# Editing a minibinder against a bacterial transcriptional repressor

The target was a transcriptional repressor from the bacterial candidate phyla.

Target sequence: MKNTKFTQELRGIFAASAKPLTVADILGILRLKKLRPNKTTIYRQLEKMTRAKDLEHVHFESRGLGYEKAREHHHHLICNSCEKIEDLVIKDEQKMFDRLLGRKEFKAQEHHLEIFGLCMACSR

Starting minibinder: MNEDDIVAELSRYRSGDDEWLAVKVHSTKDPSISIILAFPADPDQEDEALEIARAAFRLIVRALENQ

Structure prediction before any mutation:
Amino acid sequence: MKNTKFTQELRGIFAASAKPLTVADILGILRLKKLRPNKTTIYRQLEKMTRAKDLEHVHFESRGLGYEKAREHHHHLICNSCEKIEDLVIKDEQKMFDRLLGRKEFKAQEHHLEIFGLCMACSR
Amino acid sequence: MNEDDIVAELSRYRSGDDEWLAVKVHSTKDPSISIILAFPADPDQEDEALEIARAAFRLIVRALENQ
């Protein structure tokens, strides 16, 4: 890790962002701030922050892996048109996943689920 | 929903020291909804991951129709 200044800059970016960011998004923001770490350096730090539970992964359909500030249990509805992200609560979610994961001796202690559709504004 | 209409696509990525499987699932008959389900898994669990993601897709679509 290069220095604590870089880590603090990343925390500020996520604190100011209303939506998840990819490595490409973060690189663009850092370049505007005259910071020029390479993608590998950014990726390593983001993964370190994810392991520390400061960040969570978000999977975009076309942009791949993104990151957001960690928060309580939620799932994402990602709009296919505008990419707006809304929190989604699925009724009986725990029961659904217990049934799915318990059908096989498949032990996944964590998972990420992204649901893609149209937000209310794009679905009129 | 017909199983032949459900398409599941698997990819791999690394997060920290873990390898993850990500499965995108959609219907060819209704492209307006899809999911990506990702979890840490061993390389020999691809068939299980695909089966689970297809089942999750069916349950999620049904749950959304009932909400």

Binding was never measured, and all structures and outcomes below are computed predictions.

## W20R/E51D

The double mutant W20R/E51D ranked lower than the starting design, which remained the template for further edits. Trp20, on the binder's second strand, had rested against the target's Glu110 and His112, while Glu51, on the binder's helix, had formed a salt bridge with target Arg103. The mutant could not be placed reliably on the target. Losing the aromatic surface or shortening the acidic side chain could each have been responsible.

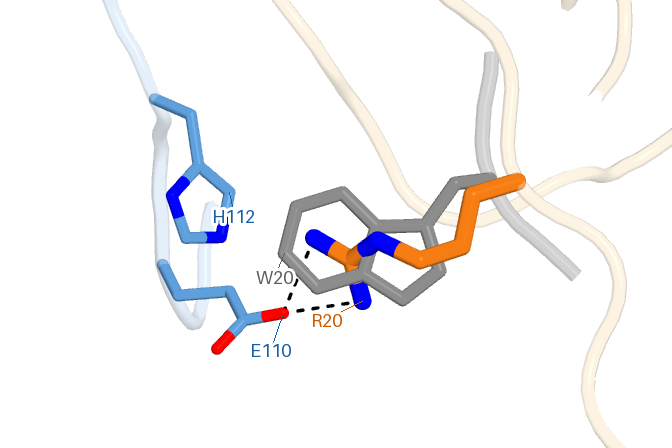
W20R, with the old side chain in gray, the new one in orange, and target Glu110 and His112 in blue. Dashes in these pictures mark polar contacts in a single prediction; the text goes by what most predictions agree on, which may be fewer bonds.

## I35V

I35V was expected to be a weaker binder and was dropped. Ile35 lay on the binder's third strand, which paired with a target strand, and its side chain touched target Leu113 and Ile115. Valine is only one carbon smaller, yet no dependable binding geometry emerged, suggesting that this site needed a close hydrophobic fit.

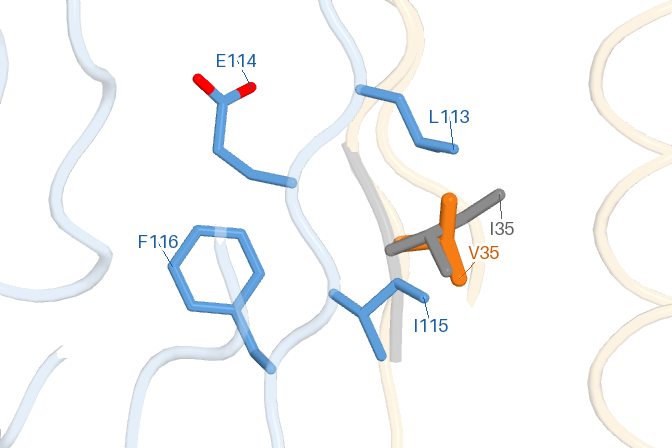
I35V beside target Leu113, Glu114, Ile115 and Phe116.

## D18R/I52L

With D18R/I52L, the modelled interface improved. On the binder's second strand, Asp18 had made no lasting contact, whereas the longer, positively charged Arg18 formed a salt bridge with target Glu110. On the helix, Ile52 had touched target Leu101 and Phe106; Leu52, which branches farther from the backbone, met target Phe97, Leu100 and Leu101. Binder Ser32 also gained a backbone hydrogen bond to target Asn80. Charge pairing, hydrophobic fit or both may have helped, and the two edits entered the template together.

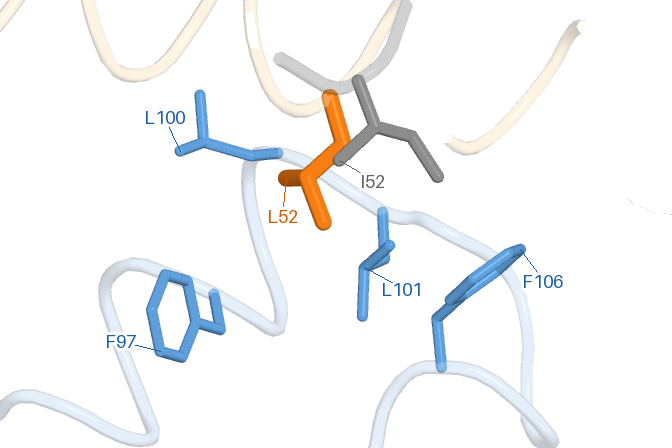
I52L among target Phe97, Leu100, Leu101 and Phe106.

## A38M/D42E

A38M/D42E ranked below the new template and was not kept. On the binder's third strand, Met38 preserved alanine's backbone hydrogen bond with target His112 and added packing against target His59 and His112. Binder loop residue 42 had no persistent contact as either aspartate or glutamate. Methionine may have crowded the histidines, although its effect could not be separated from that of the loop edit.

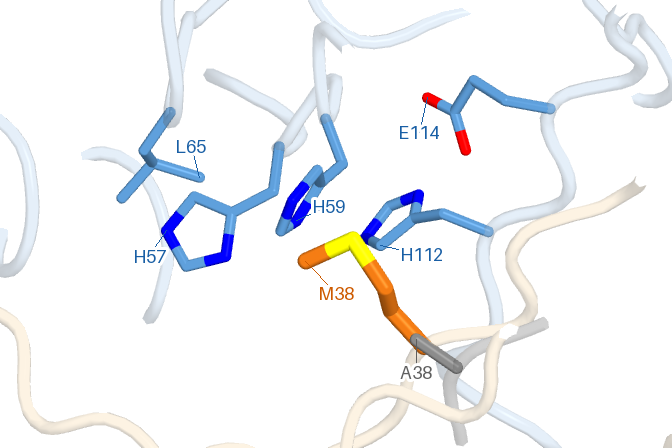
A38M with target His57, His59, Leu65, His112 and Glu114.

## I35W/I36N

The modelled interface deteriorated sharply with I35W/I36N, and the pair was discarded. In the template, binder Ile35 touched target Leu113 and Ile115, while binder Ile36 lay against target His59 and Phe116 and shared a backbone hydrogen bond with target Glu114. The mutant had no trustworthy placement. A bulky ring next to a new polar side chain may have disrupted the strand pairing.

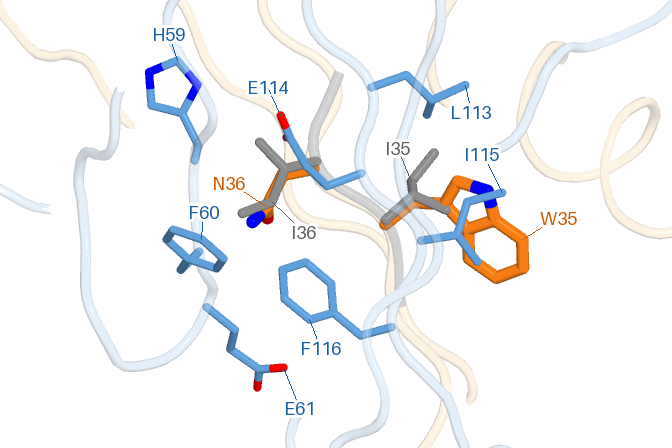
I35W/I36N near target His59, Leu113, Glu114, Ile115 and Phe116.

## S34R

S34R left the ranking essentially unchanged. Ser34, on the binder's third strand, had hydrogen-bonded to target Glu61 and paired with the backbone of target Phe116. Arginine kept that pairing, leaned on both residues, formed a salt bridge with Glu61 and hydrogen-bonded to target Asn80. However, binder Lys24 lost its own packing and salt bridge with Glu61. One positive partner had apparently replaced another, and the template retained serine.

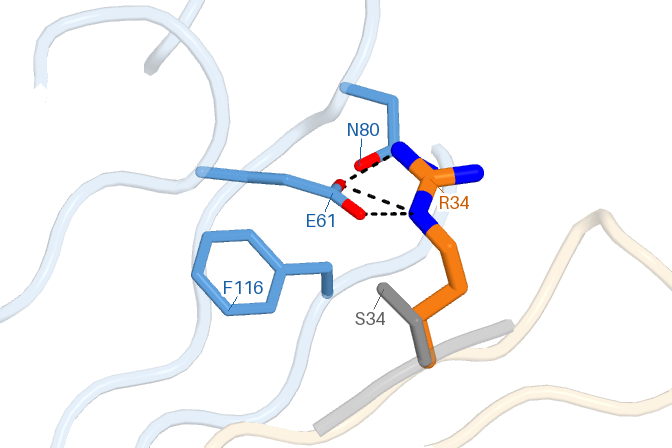
S34R with target Glu61, Asn80 and Phe116.

## I35K

I35K was expected to be a much weaker binder, so it was rejected. Where binder Ile35 had nestled against target Leu113 and Ile115, lysine yielded no reliable complex. Burying a charge against these nonpolar side chains would probably be costly.

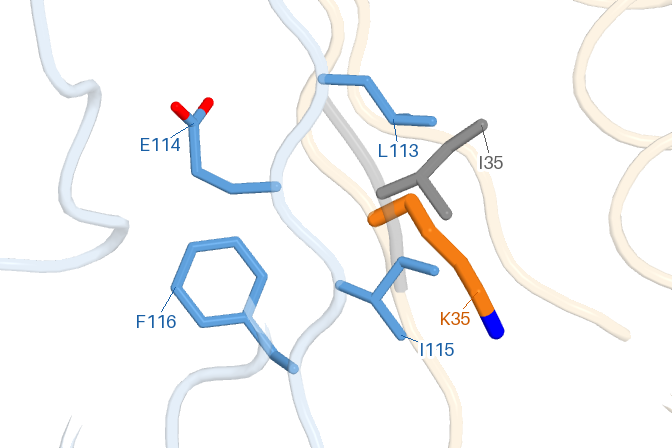
I35K beside target Leu113, Glu114, Ile115 and Phe116.

## S15Q/I33T

The S15Q/I33T mutant ranked lower, leaving the template as it was. On the binder's first strand, Ser15 had hydrogen-bonded to target Glu47; the longer glutamine instead touched target His57 and hydrogen-bonded to target His112. Binder loop residue 33 only grazed the target before and after. Elsewhere, binder Phe39 gained contact with target Ala108, and binder Lys24 lost its packing against target Glu61. The redirected hydrogen bond was a plausible cause, but this pair did not isolate it.

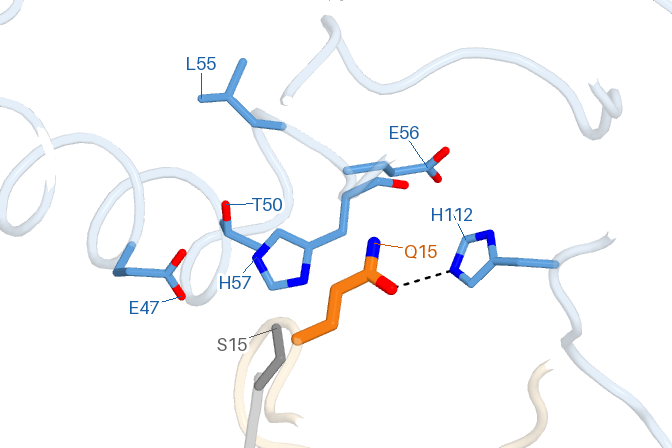
S15Q with target residues including Glu47, His57 and His112.

## K24R

K24R ranked about level with the template and was not adopted. From the binder's second strand, lysine and arginine each lay against target Glu61 and formed a salt bridge with it. Either long, positive side chain seemed adequate.

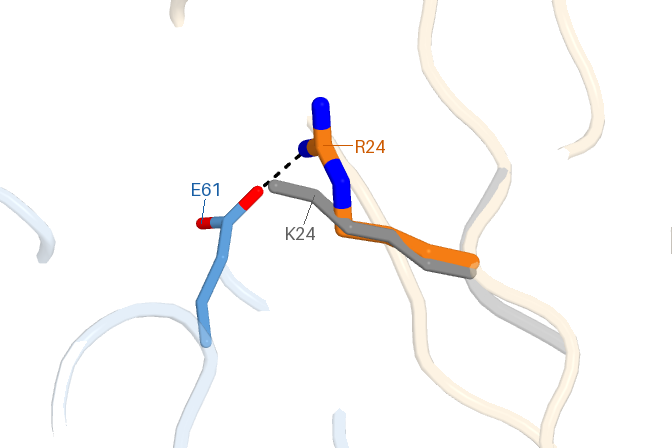
K24R next to target Glu61.

## I36S

I36S made no appreciable difference to the ranking. Binder Ser36 kept the backbone hydrogen bond with target Glu114 but gave up isoleucine's packing against target His59 and Phe116, and binder Lys24 lost its packing against target Glu61. Meanwhile, binder Ser11 gained a hydrogen bond to Glu61, and binder Tyr13 shifted its hydrogen bond to the backbone of His59 and touched target Phe60. These adjustments may have offset the losses. Ile36 stayed in the template.

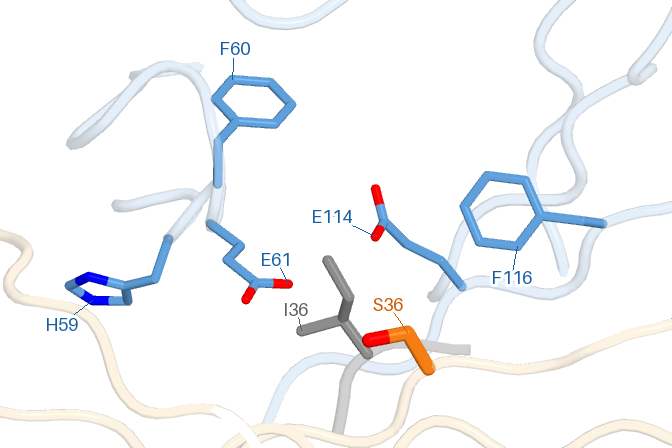
I36S with target His59, Phe60, Glu61, Glu114 and Phe116.

## A38E

With A38E the modelled interface deteriorated, and the edit was dropped. Binder Glu38 retained the backbone bond with target His112, packed against it and target His59, and hydrogen-bonded to the latter. It also brought a negative charge close to target Glu114. Among other shifts, binder Tyr13 lost its hydrogen bond to His59, and binder Ile36 its packing there. Repulsion and displaced neighbours probably outweighed the added contacts.

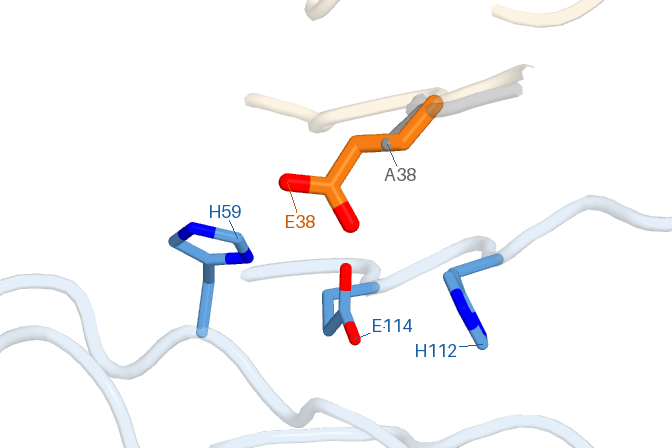
A38E near target His59, His112 and Glu114.

## A38S

A38S was expected to be a stronger binder and became the template. Like alanine, binder Ser38 made only the backbone hydrogen bond with target His112, so its own contacts did not explain the gain. Elsewhere, binder Tyr13 gained a hydrogen bond to target His57, binder Trp20 settled against that histidine, and the backbone of binder Gly16 bonded to target Glu47, although binder Ser32 lost its bond to target Asn80. A small polar residue may have let the surrounding sheet sit more favorably.

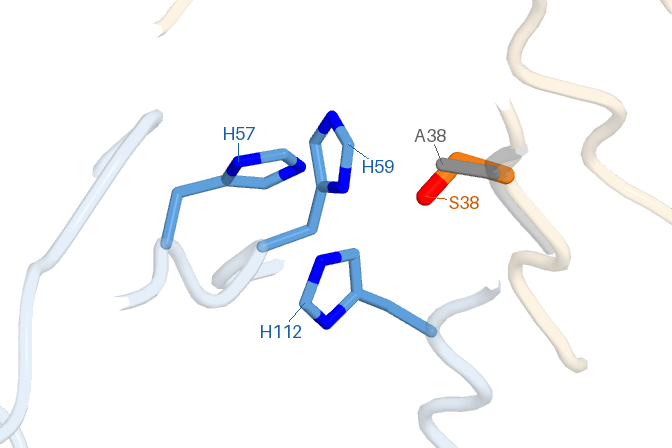
A38S with target His57, His59 and His112.

## S15Q

On its own, S15Q ranked lower than the updated template and was set aside. Binder Ser15 had hydrogen-bonded to target Glu47 and His57. Glutamine instead lay against target Tyr43, Glu47, Leu65 and Tyr67, hydrogen-bonding to the last. The bonds from binder Tyr13 to His57 and from binder Gly16 to Glu47 disappeared, as did contact between binder Asp17 and target Arg51. The shorter serine seemed better suited to this polar network.

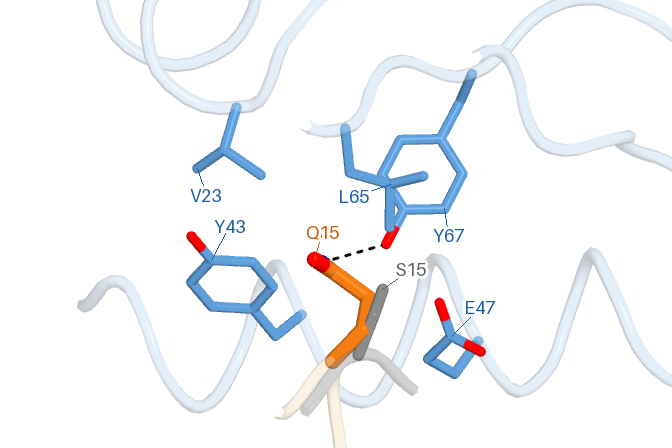
S15Q, with the old binder laid onto the new pose, near target Val23, Tyr43, Glu47, Leu65 and Tyr67.

## S38L

S38L caused a large deterioration in the modelled interface, so serine was retained. Binder Leu38 kept the backbone bond and added packing against target His59 and His112, but binder Tyr13 and Trp20 lost their contacts with target His57. Together with the methionine and glutamate mutants, this suggested that larger side chains at position 38 interfered with the surrounding fit.

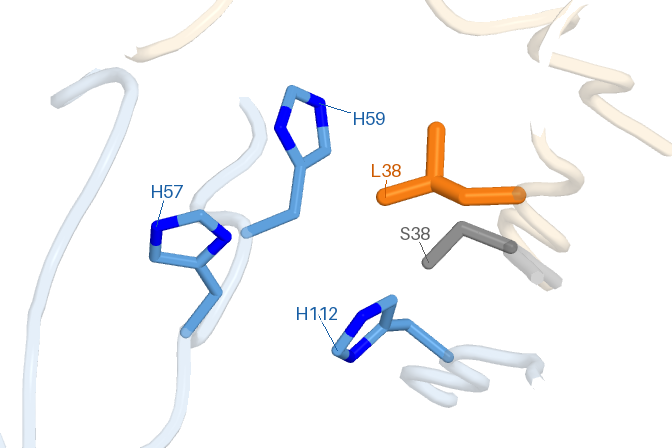
S38L among target His57, His59 and His112.

## I36W

A weaker binder was expected from I36W, which was not carried forward. Binder Trp36 preserved isoleucine's contacts with target His59, Glu114 and Phe116 and added a hydrogen bond to His59. Again, however, binder Tyr13 and Trp20 parted from target His57. Since serine had been tolerated here in an earlier template, excess bulk appeared more harmful than reduced packing.

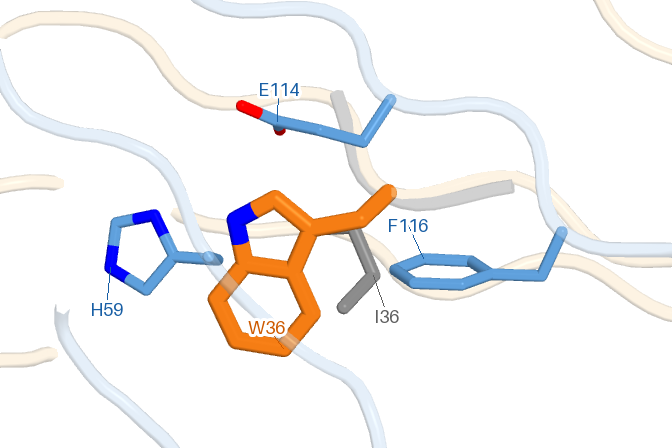
I36W with target His59, Glu114 and Phe116.

## I35L

I35L ranked lower, and the template kept isoleucine. Binder Leu35 still touched target Leu113 and Ile115, and binder Ser32 gained contacts with target Asn80 and Leu118. Yet binder Tyr13 and Trp20 lost hold of target His57, and binder Glu48 approached the like-charged target Glu105. Leucine matches isoleucine in size, so side-chain shape may have mattered for seating the strand.

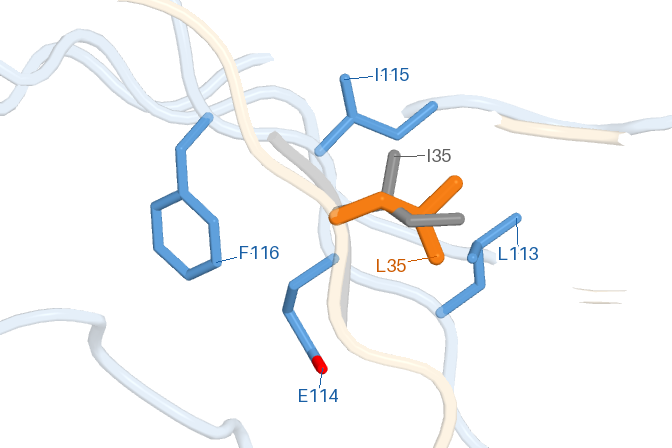
I35L beside target Leu113, Glu114, Ile115 and Phe116.

## D17G

D17G improved the modelled interface and joined the template. In the loop between the binder's first two strands, Asp17 had rested against target Arg51; Gly17 instead made a backbone hydrogen bond to target Glu47. Glycine permits backbone angles that other residues disfavor, which may have helped the loop approach the target helix. Farther away, binder Glu48 gained a salt bridge with target Arg103, and binder Ile36 and Glu51 gained packing against target Glu61 and Leu101, respectively.

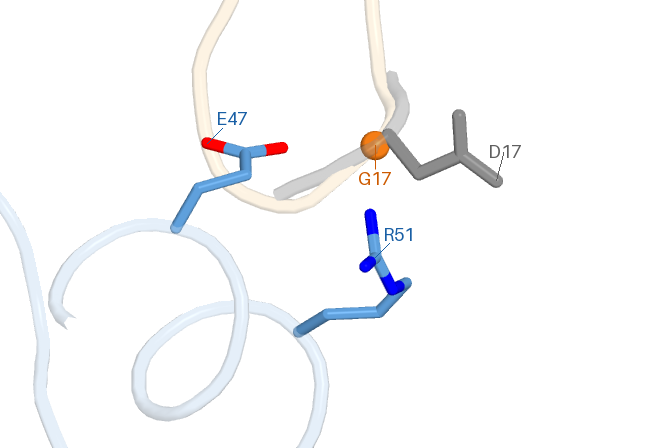
D17G near target Glu47 and Arg51.

## L52R

L52R was expected to be a weaker binder and was discarded. From the binder's helix, Leu52 had contacted target Phe97, Leu100, Leu101 and Phe106, whereas arginine reached only Leu101 and Phe106. Binder Glu48 and Glu51 also lost packing, although binder Ile60 gained contact with target Leu113. The charged side chain was probably a poor match for this hydrophobic patch.

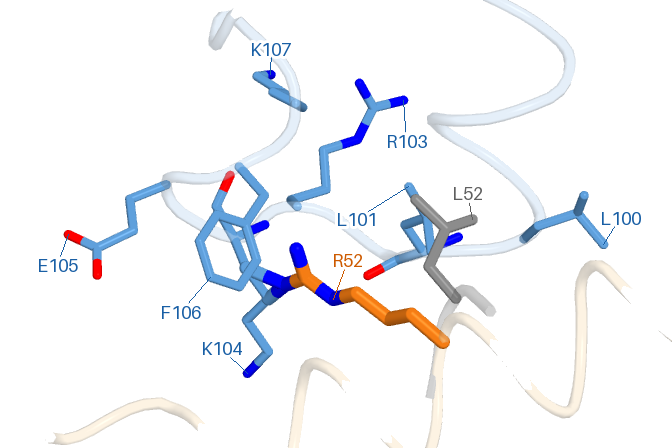
L52R with target residues including Leu100, Leu101, Arg103 and Phe106.

## The final design and what the target wants

The best design carried D17G/D18R/A38S/I52L. It ranked far higher than the starting minibinder, and its interface was predicted with confidence.

Final sequence: MNEDDIVAELSRYRSGGREWLAVKVHSTKDPSISIILSFPADPDQEDEALELARAAFRLIVRALENQ

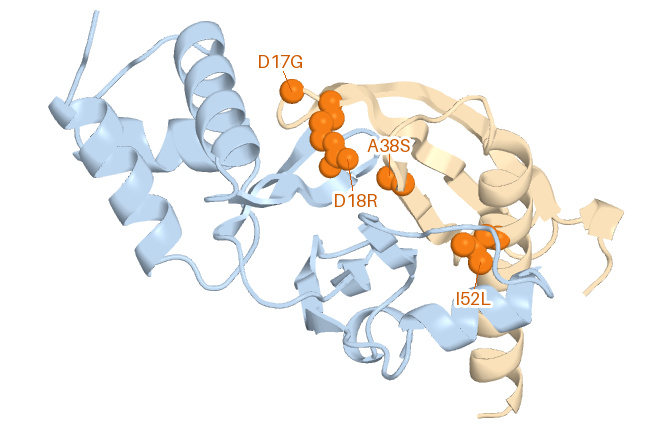
The whole final complex, with the target in pale blue, the binder in pale orange, and side chains that differ from the start as orange spheres.

The predictions favored a binder strand paired through the backbones of positions 34, 36 and 38 with target Phe116, Glu114 and His112. Along it, isoleucine was preferred at 35 over every alternative tried, position 36 accepted isoleucine or serine, and position 38 called for a small residue, best of all serine.

On the binder's helix, the favored designs placed Leu52 against the hydrophobic patch of target Phe97, Leu100, Leu101 and Phe106. Elsewhere, binder Tyr13, Ser15 and Trp20 gathered around target His57, while glycines at 16 and 17 offered backbone hydrogen bonds to target Glu47. Complementary charges completed the interface: binder Arg18 with target Glu110, lysine or arginine at binder position 24 with target Glu61, and binder Glu48 and Glu51 with target Arg103.

The predictions disfavored positive charge at binder positions 35 and 52, bulk or negative charge at 38, tryptophan at 36 and glutamine at 15. Above all, they argued against larger side chains that gained contacts of their own at the expense of their neighbours.